# Fitting a helical minibinder to a DUF309 protein

A protein surface that mixes oily and polar side chains poses two chemical problems at once. A binder has to cover the hydrocarbon snugly, and it has to compensate any polar group that it pulls away from water. The site here is such a surface, a set of helices bearing aromatic rings and leucines among serines, asparagines and charged residues.

The target is a DUF309 domain-containing protein from Sulfolobaceae, possibly just one domain of it: MRFLLFFKSERDAEEVKKYLRGSNLDVIDVRRGKLLEVDLRGEQKDLEVVKTMMGEPLEVVNAERLTGSFWEKFNSERFWECHELLEDRWKVSSGEERKYLQALIFLCTSLLKYRKGQIEVSNQLLEKALSLISELPEERLPLLYSKFVLNT

The starting design is a 73-residue minibinder that meets the target with its second and third helices: MEEELEELFDELEDELEELIDENDEPIFEQYNFIYEVVKLIRHYYKNKPNPKKIRRVLNYLKALIRKIMEEEK

Backbone model:
Amino acid sequence: MRFLLFFKSERDAEEVKKYLRGSNLDVIDVRRGKLLEVDLRGEQKDLEVVKTMMGEPLEVVNAERLTGSFWEKFNSERFWECHELLEDRWKVSSGEERKYLQALIFLCTSLLKYRKGQIEVSNQLLEKALSLISELPEERLPLLYSKFVLNT
Amino acid sequence: MEEELEELFDELEDELEELIDENDEPIFEQYNFIYEVVKLIRHYYKNKPNPKKIRRVLNYLKALIRKIMEEEK
């Protein structure tokens, strides 16, 4: 199973990642947004270990069954979930919509890397997003945006 | 050219900051999304100047702001 645990903590994300991994927890990542986000692969018992080490989380999400709106996740700086929600839409899309969604996916990943201080990777991903947008006809972009908004 | 881009960045950021302050959800969310995109592009521009591609995308974002403003009415 895979869980996202959200904590009201000012601790450094890399420090927390090392701390939790030191207890043989399968921590995929720790991300800093408005809250501290722990991305954990494991079972229910592993959640209890994290709670013992970190205290009670404000929210626990089943990462395999994401819910909620793209806008809610984006406003909360939960860009990994934004990326996953966009991928779900991308999988069932085609043509120009698929290219537009791919650009948004690169954008979300660019934001993630920027937040981690991985500026070179962030710039490369943003360049890919901008190139995809630039390949689309200008007159089509407002329709693609409206379609994205309606499906959010 | 670069001075014109800096003015465009400033114009977009200032307008978006005002729109974010003046609106509630869900319209605020769209303006905040565009605002974060403009800031990310501005950071990218400072490290890899490509003015033609950037200007095109910023003009598109400006058009999106206008479309959102029209739809809220």

Every structure and outcome here comes from computer prediction, with no assay behind it. Each mutant is built from, and compared with, the best design so far, called the template. All mutations are in the binder.

## Gln30 to Val

On this prediction, Gln30 to Val would make binding much weaker. In helix 2, Gln30 rests against target Trp71 and hydrogen-bonds to target Tyr145. Valine still reaches the tryptophan and picks up target Leu150, but its side chain cannot form a hydrogen bond. Binder Val37 and Lys53 also lose contacts, suggesting a disturbance that spreads beyond the mutation.

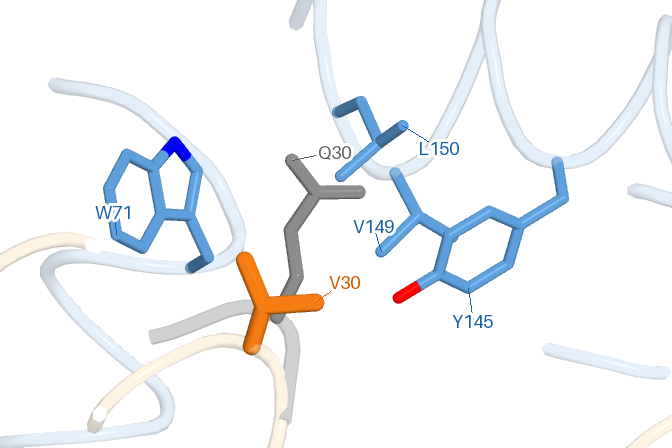
Gln30 to Val, with the old side chain in gray, the new one in orange, and target Trp71, Tyr145, Val149 and Leu150 in blue. Here and below, any dashes link polar atoms that lie close in one sampled model; a bond that most other predictions lack is treated as absent in the text.

## Phe33 to Leu

The Phe33 to Leu mutant seems, in the model, to bind far less strongly than the template. Phe33, on helix 2, nestles among target Phe70, Trp71, Phe74 and Leu107. Leucine is hydrophobic too, but smaller and without a flat ring, so it may fill this aromatic pocket poorly. The mutant cannot be placed reliably on the target, which leaves its contacts unknown.

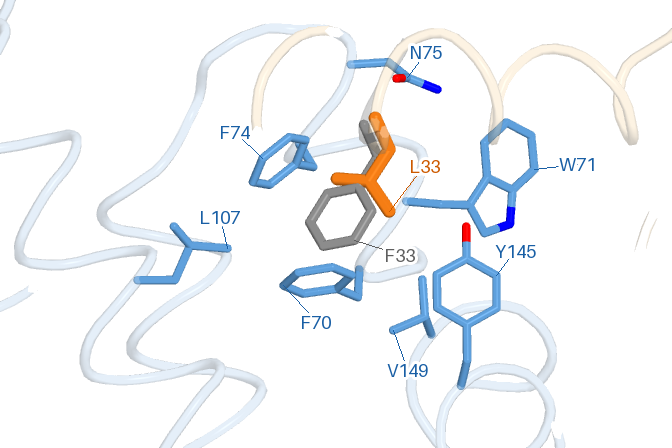
Phe33 to Leu, with target residues including Phe70, Trp71, Phe74 and Leu107.

## Tyr60 to Arg

With Tyr60 to Arg, predicted affinity sinks below the template's. Tyr60, on helix 3, hydrogen-bonds to target Tyr100 and leans on target Leu141. Arginine keeps Leu141, adds target Ile133 and Glu138, and bonds to the backbone of target Leu136, while binder Arg56 loses its own bond to that backbone. The new contacts apparently do not make up for the tyrosine's ring and hydroxyl.

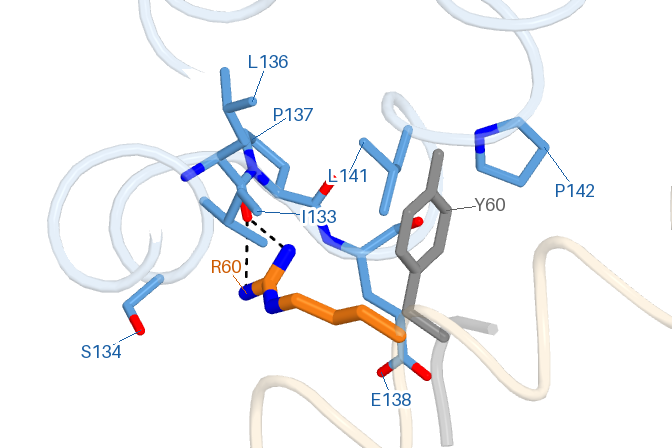
Tyr60 to Arg, near target Ile133, Leu136, Glu138 and Leu141.

## Gln30 to Ile

For Gln30 to Ile, computed affinity worsens sharply, and no trustworthy bound arrangement emerges. Like valine, isoleucine branches close to the backbone and has no polar tip to offer target Tyr145. Both results suggest that this position needs glutamine's hydrogen bond, its slimmer shape, or both.

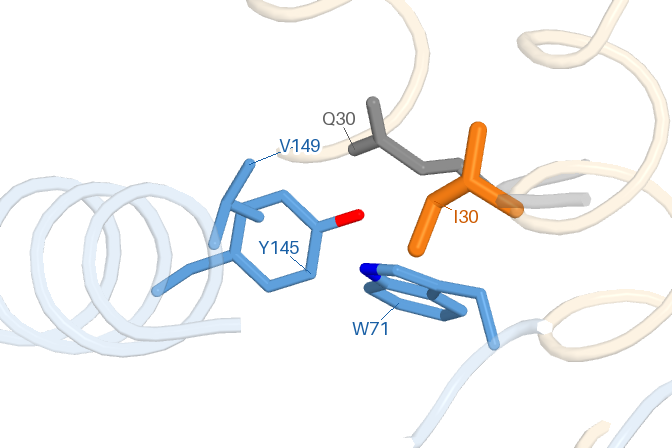
Gln30 to Ile, with the mutant laid onto the template's pose beside target Trp71, Tyr145 and Val149.

## Leu64 to Arg

Following Leu64 to Arg, the modelled complex is much less stable. Both side chains lie against target Tyr145 from helix 3, but with arginine, binder Gln30 loses its hydrogen bond to that same tyrosine. Binder Tyr60 also loses its bond to target Tyr100, and binder Val37 comes away from target Leu107. A long, charged side chain probably unsettles the packing here.

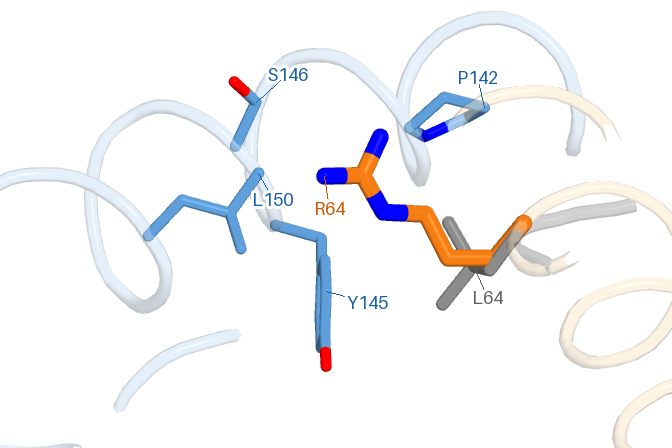
Leu64 to Arg, with target Pro142, Tyr145, Ser146 and Leu150.

## Lys67 to Arg

Lys67 to Arg is predicted to make little difference to binding. Farther along helix 3, Lys67 hydrogen-bonds to target Ser146. Arginine preserves that bond and also touches target Pro142. Either long, positive donor seems to serve, and the template keeps its lysine.

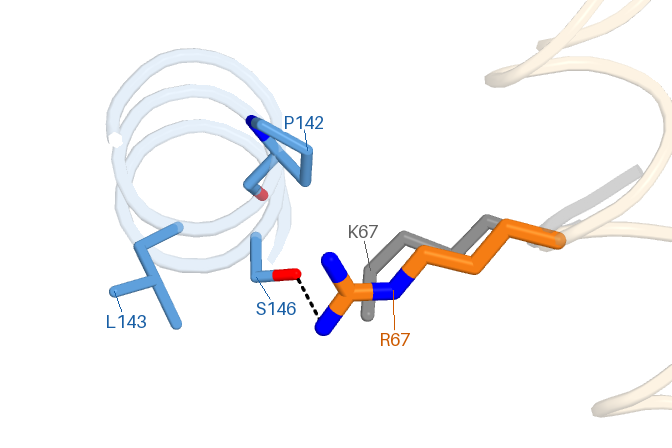
Lys67 to Arg, beside target Pro142, Leu143 and Ser146.

## Glu36 to Asp and Leu64 to Phe

The mutant combining Glu36 to Asp with Leu64 to Phe appears, by computation, to bind far more weakly. In the template, Glu36 on helix 2 only grazes target Phe74 and Arg115, while Leu64 sits against target Tyr145. One mutation shortens an acid and the other adds a bulky ring. With no dependable structure of the complex, and neither mutation tried alone, the blame cannot be assigned.

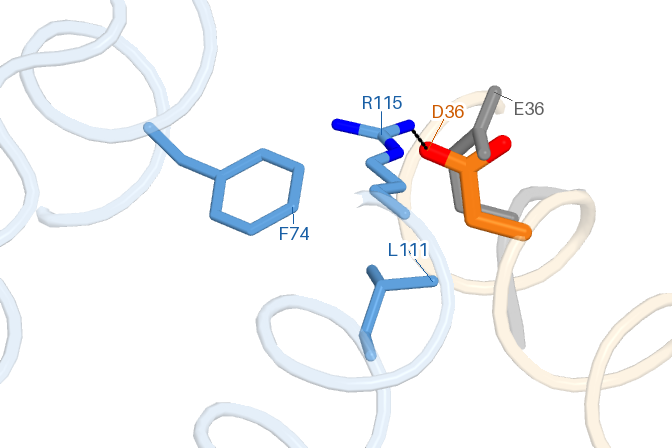
Glu36 to Asp, one mutation of the pair, near target Phe74, Leu111 and Arg115.

## Phe33 to Met

Predicted affinity with Phe33 to Met falls far below the template's. Methionine retains target Phe70 and Phe74 and finds target Val149, but gives up target Trp71 and Leu107. Taken with the leucine result, this suggests that hydrophobicity alone is not enough: the pocket seems to suit a broad, rigid ring that spans it.

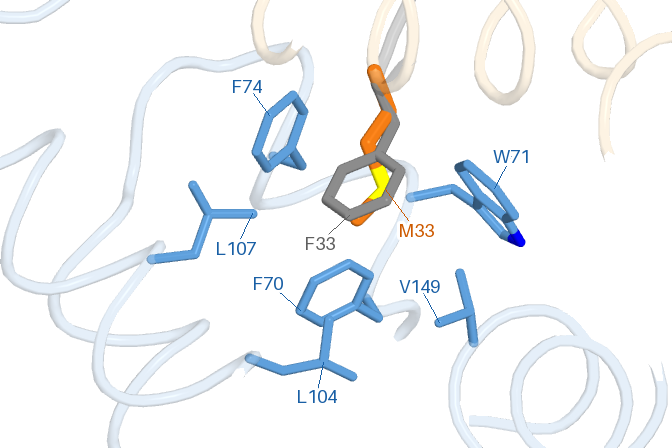
Phe33 to Met, among target Phe70, Trp71, Phe74, Leu107 and Val149.

## Phe28 to Tyr

With Phe28 to Tyr, computed affinity is roughly maintained. Either ring, on helix 2, merely brushes target Asn75, so the added hydroxyl probably has little to engage. Binder Tyr60 picks up target Pro142 without evident benefit, and the mutation is not kept.

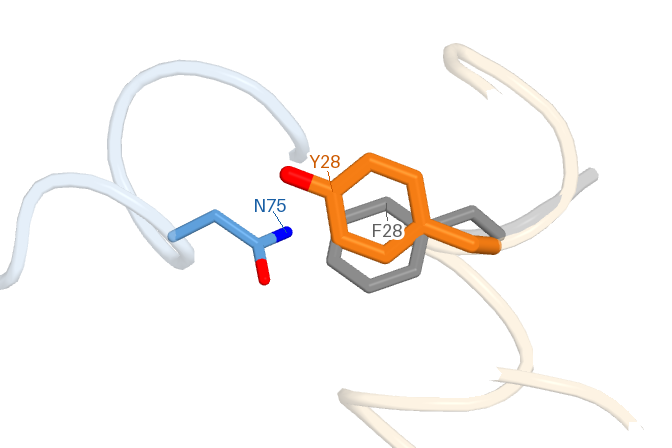
Phe28 to Tyr, next to target Asn75.

## Lys53 to Glu

After Lys53 to Glu, the complex is predicted to be less stable. Lys53, on helix 3, lies across target Leu130 and hydrogen-bonds to target Ser131. Glutamate does neither and only skims target Ser134. It has less hydrocarbon to cover the leucine, and its charge may be unwelcome near target Glu127. Contacts gained by binder His43 and Arg56 do not compensate.

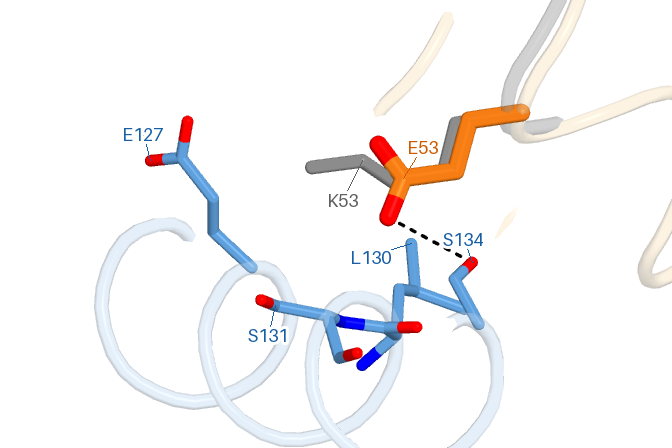
Lys53 to Glu, with target Glu127, Leu130, Ser131 and Ser134.

## Asn47 to Ala and Lys53 to Leu

On this prediction, Asn47 to Ala together with Lys53 to Leu would make binding stronger. Asn47, late in helix 2, has no lasting contact, and alanine there just grazes target Asn123. Leu53 gives up the bond to target Ser131 but stays on target Leu130, and binder His43 gains target Ile119.

Covering Leu130 may matter more than bonding to the serine, which would also fit the glutamate result. Alanine, for its part, favors helices more than asparagine does. Neither mutation can claim the credit alone, and both enter the template.

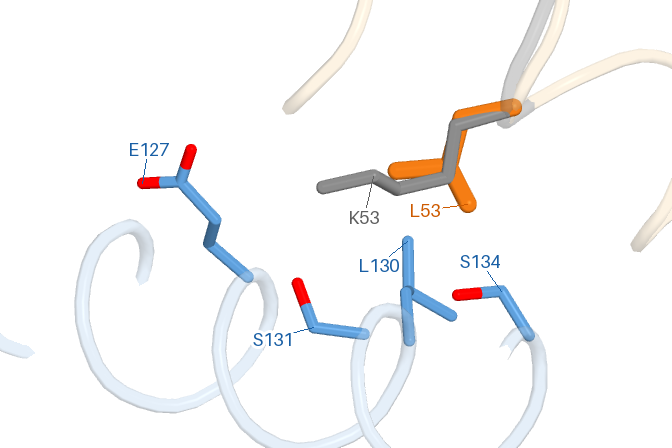
Lys53 to Leu, one mutation of the pair, with target Glu127, Leu130, Ser131 and Ser134.

## Tyr60 to Gly

The Tyr60 to Gly mutant is expected to bind less strongly than the new template. Here the tyrosine bonds to target Tyr100 and covers target Ile133 and Leu141, all of which glycine forfeits. Helix 2 contacts also rearrange, with binder Gln30 losing its bond to target Tyr145. As with arginine, the missing ring and hydroxyl are a plausible cause, and glycine may also loosen the helix.

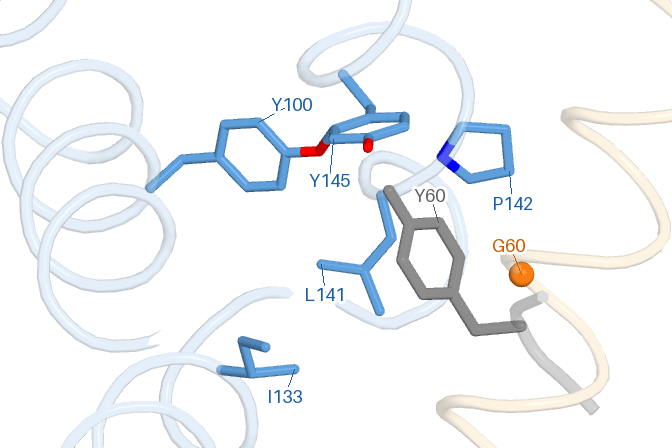
Tyr60 to Gly, near target Tyr100, Ile133, Leu141, Pro142 and Tyr145.

## Val37 to Ile and Lys48 to Glu

With Val37 to Ile and Lys48 to Glu, modelled affinity drops far below the template's. Lys48, in the loop between helices 2 and 3, forms a salt bridge with target Glu127. Glutamate loses that contact and would be expected to repel the acid.

On helix 2, Ile37 touches target Leu107 as valine did, but binder Phe33 loses that leucine, and binder Gln30 now bonds to target Tyr145 through backbone instead of side chain. Charge reversal, crowding or both could be responsible.

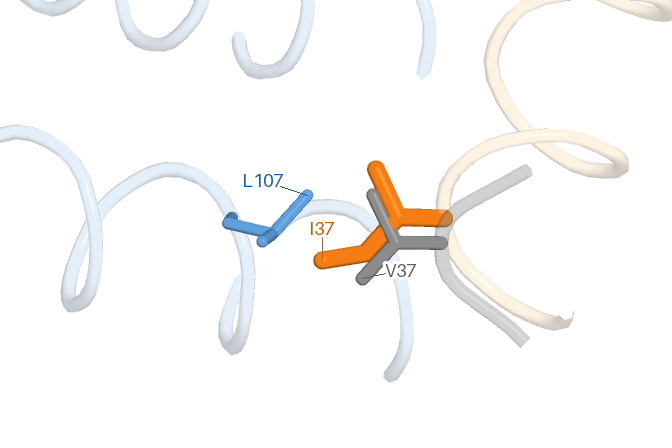
Val37 to Ile, one mutation of the pair, against target Leu107.

## Glu29 to Met

For Glu29 to Met, predicted affinity holds about steady. Glu29, on helix 2, lies against target Trp71 and Asn75. Methionine keeps both and adds target Glu72. The negative charge appears dispensable, but the extra contact brings no clear gain, so glutamate stays.

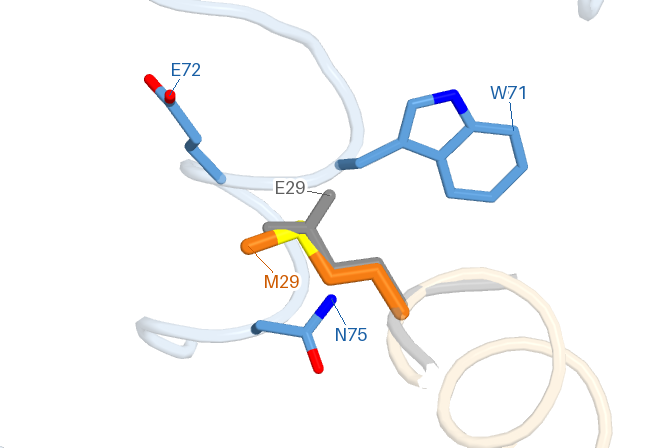
Glu29 to Met, with target Trp71, Glu72 and Asn75.

## Glu71 to Gln

Following Glu71 to Gln, the computed complex is about equally stable. Binder Glu71, near the end of helix 3, hardly reaches target Ser146, and glutamine has no consistent contact at all. There is probably little to win or lose so far out, and the template is unchanged.

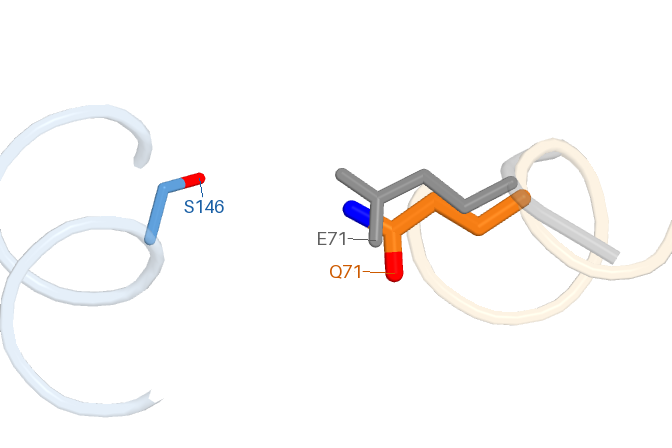
Glu71 to Gln, near target Ser146.

## Glu29 to Gln

On this prediction, Glu29 to Gln would leave binding much as it is. Glutamine meets target Trp71 and Asn75 just as glutamate does. Along with methionine, it suggests that these contacts depend on the body of the side chain more than on its tip. The mutation is not carried forward.

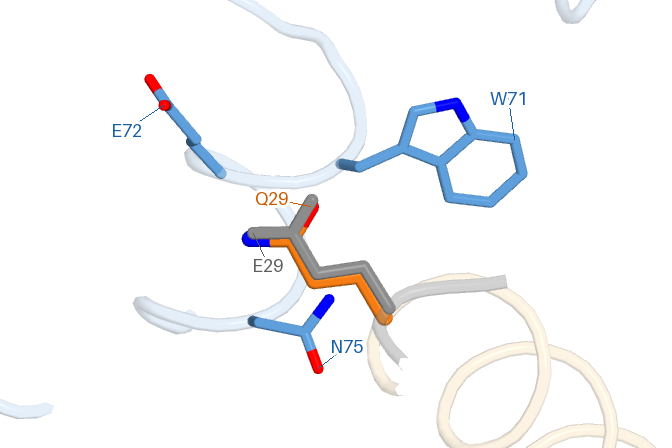
Glu29 to Gln, with target Trp71, Glu72 and Asn75.

## Tyr44 to Arg

In the model, the Tyr44 to Arg mutant seems to bind far less strongly than the template. From helix 2, Tyr44 spreads over target Asn123, Leu126, Glu127 and Leu130. Arginine holds none of them, even though Glu127 offers an opposite charge. The binder also shifts, losing the Lys48 salt bridge and the distant bond from its Lys67 to target Ser146. The ring probably helps seat the whole binder.

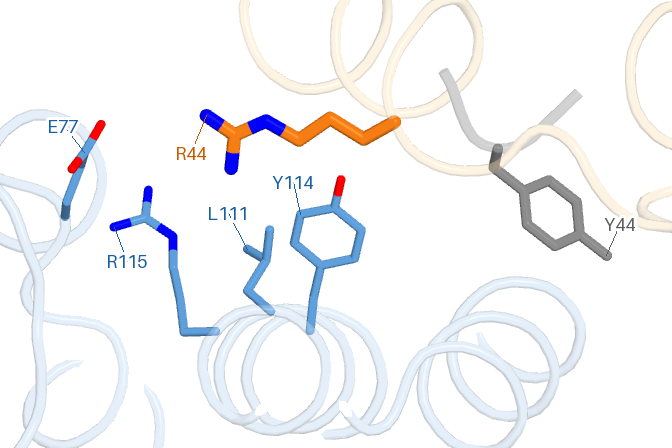
Tyr44 to Arg, with the template laid onto the mutant's pose near target Glu77, Leu111, Tyr114 and Arg115.

## Glu29 to Leu and Lys48 to Gly

With Glu29 to Leu and Lys48 to Gly, predicted affinity sinks far below the template's. Leu29 preserves the contacts with target Trp71 and Asn75, whereas Gly48 abandons the salt bridge to target Glu127. Binder Glu36 also loses a salt bridge to target Arg115, and binder Tyr60 its bond to target Tyr100. Since position 29 tolerates other replacements, the lost lysine is the likelier cause, though neither mutation is isolated.

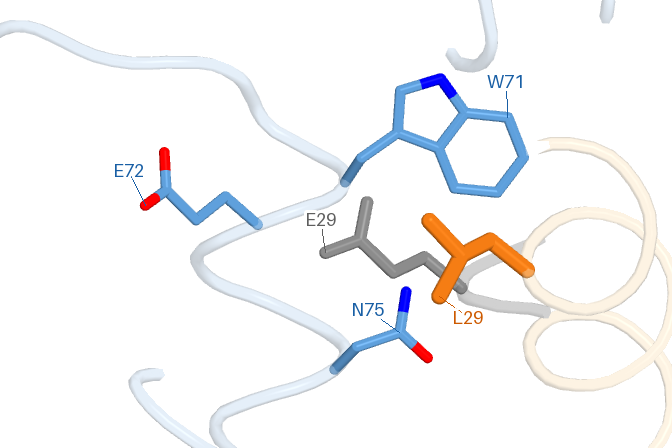
Glu29 to Leu, one mutation of the pair, with target Trp71, Glu72 and Asn75.

## Glu36 to Ile

With Glu36 to Ile, computed affinity improves. In this template, Glu36 touches target Phe74 and pairs with target Arg115. Isoleucine surrenders the salt bridge but lies against both Phe74 and target Leu111, while binder Arg56 gains a salt bridge to target Glu138. Covering these hydrophobic side chains, right beside the Phe33 pocket, is plausibly worth more than the old ion pair. This mutation joins the template.

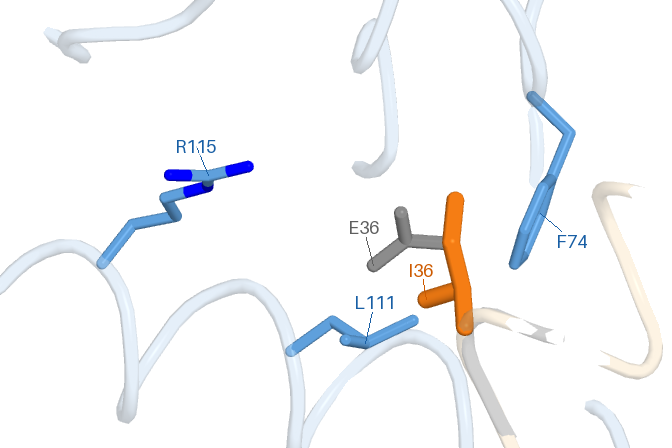
Glu36 to Ile, with target Phe74, Leu111 and Arg115.

## What this target wants from a binder

The best design carries Glu36 to Ile, Asn47 to Ala and Lys53 to Leu. Its interface is modelled with confidence, and it is predicted to bind far better than the starting design.

Its sequence is: MEEELEELFDELEDELEELIDENDEPIFEQYNFIYIVVKLIRHYYKAKPNPKLIRRVLNYLKALIRKIMEEEK

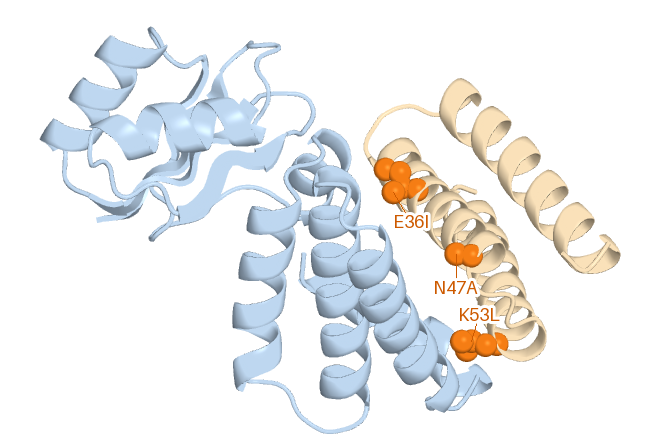
The final complex, with the target in pale blue, the binder in pale orange, and side chains that differ from the start as orange spheres.

The predictions favor aromatic anchors on the binder: Phe33 in the pocket around target Trp71 and Phe74, Tyr44 across target Leu126 and Glu127, and Tyr60 reaching target Tyr100. Around them they favor aliphatic side chains, with Ile36 on target Phe74 and Leu111, Leu64 on target Tyr145 and, on paired evidence, Leu53 on target Leu130. Binder Leu40, Ile41, Val57 and Ile68 extend this packing, though they were never varied.

Among the binder's polar residues, the predictions favor Gln30 bonding to target Tyr145 and, less certainly, Lys48 opposite target Glu127. Lysine or arginine serves at 67, and the untested Arg56 pairs with target Glu138. Binder positions 28, 29 and 71 tolerate the single mutations tried.

The predictions argue against replacing the anchoring rings, putting valine or isoleucine at 30, arginine at 64, or an acid at 53. On this surface, they reward a side chain whose shape and polarity match the patch it covers, and an extra contact alone is no promise of a gain.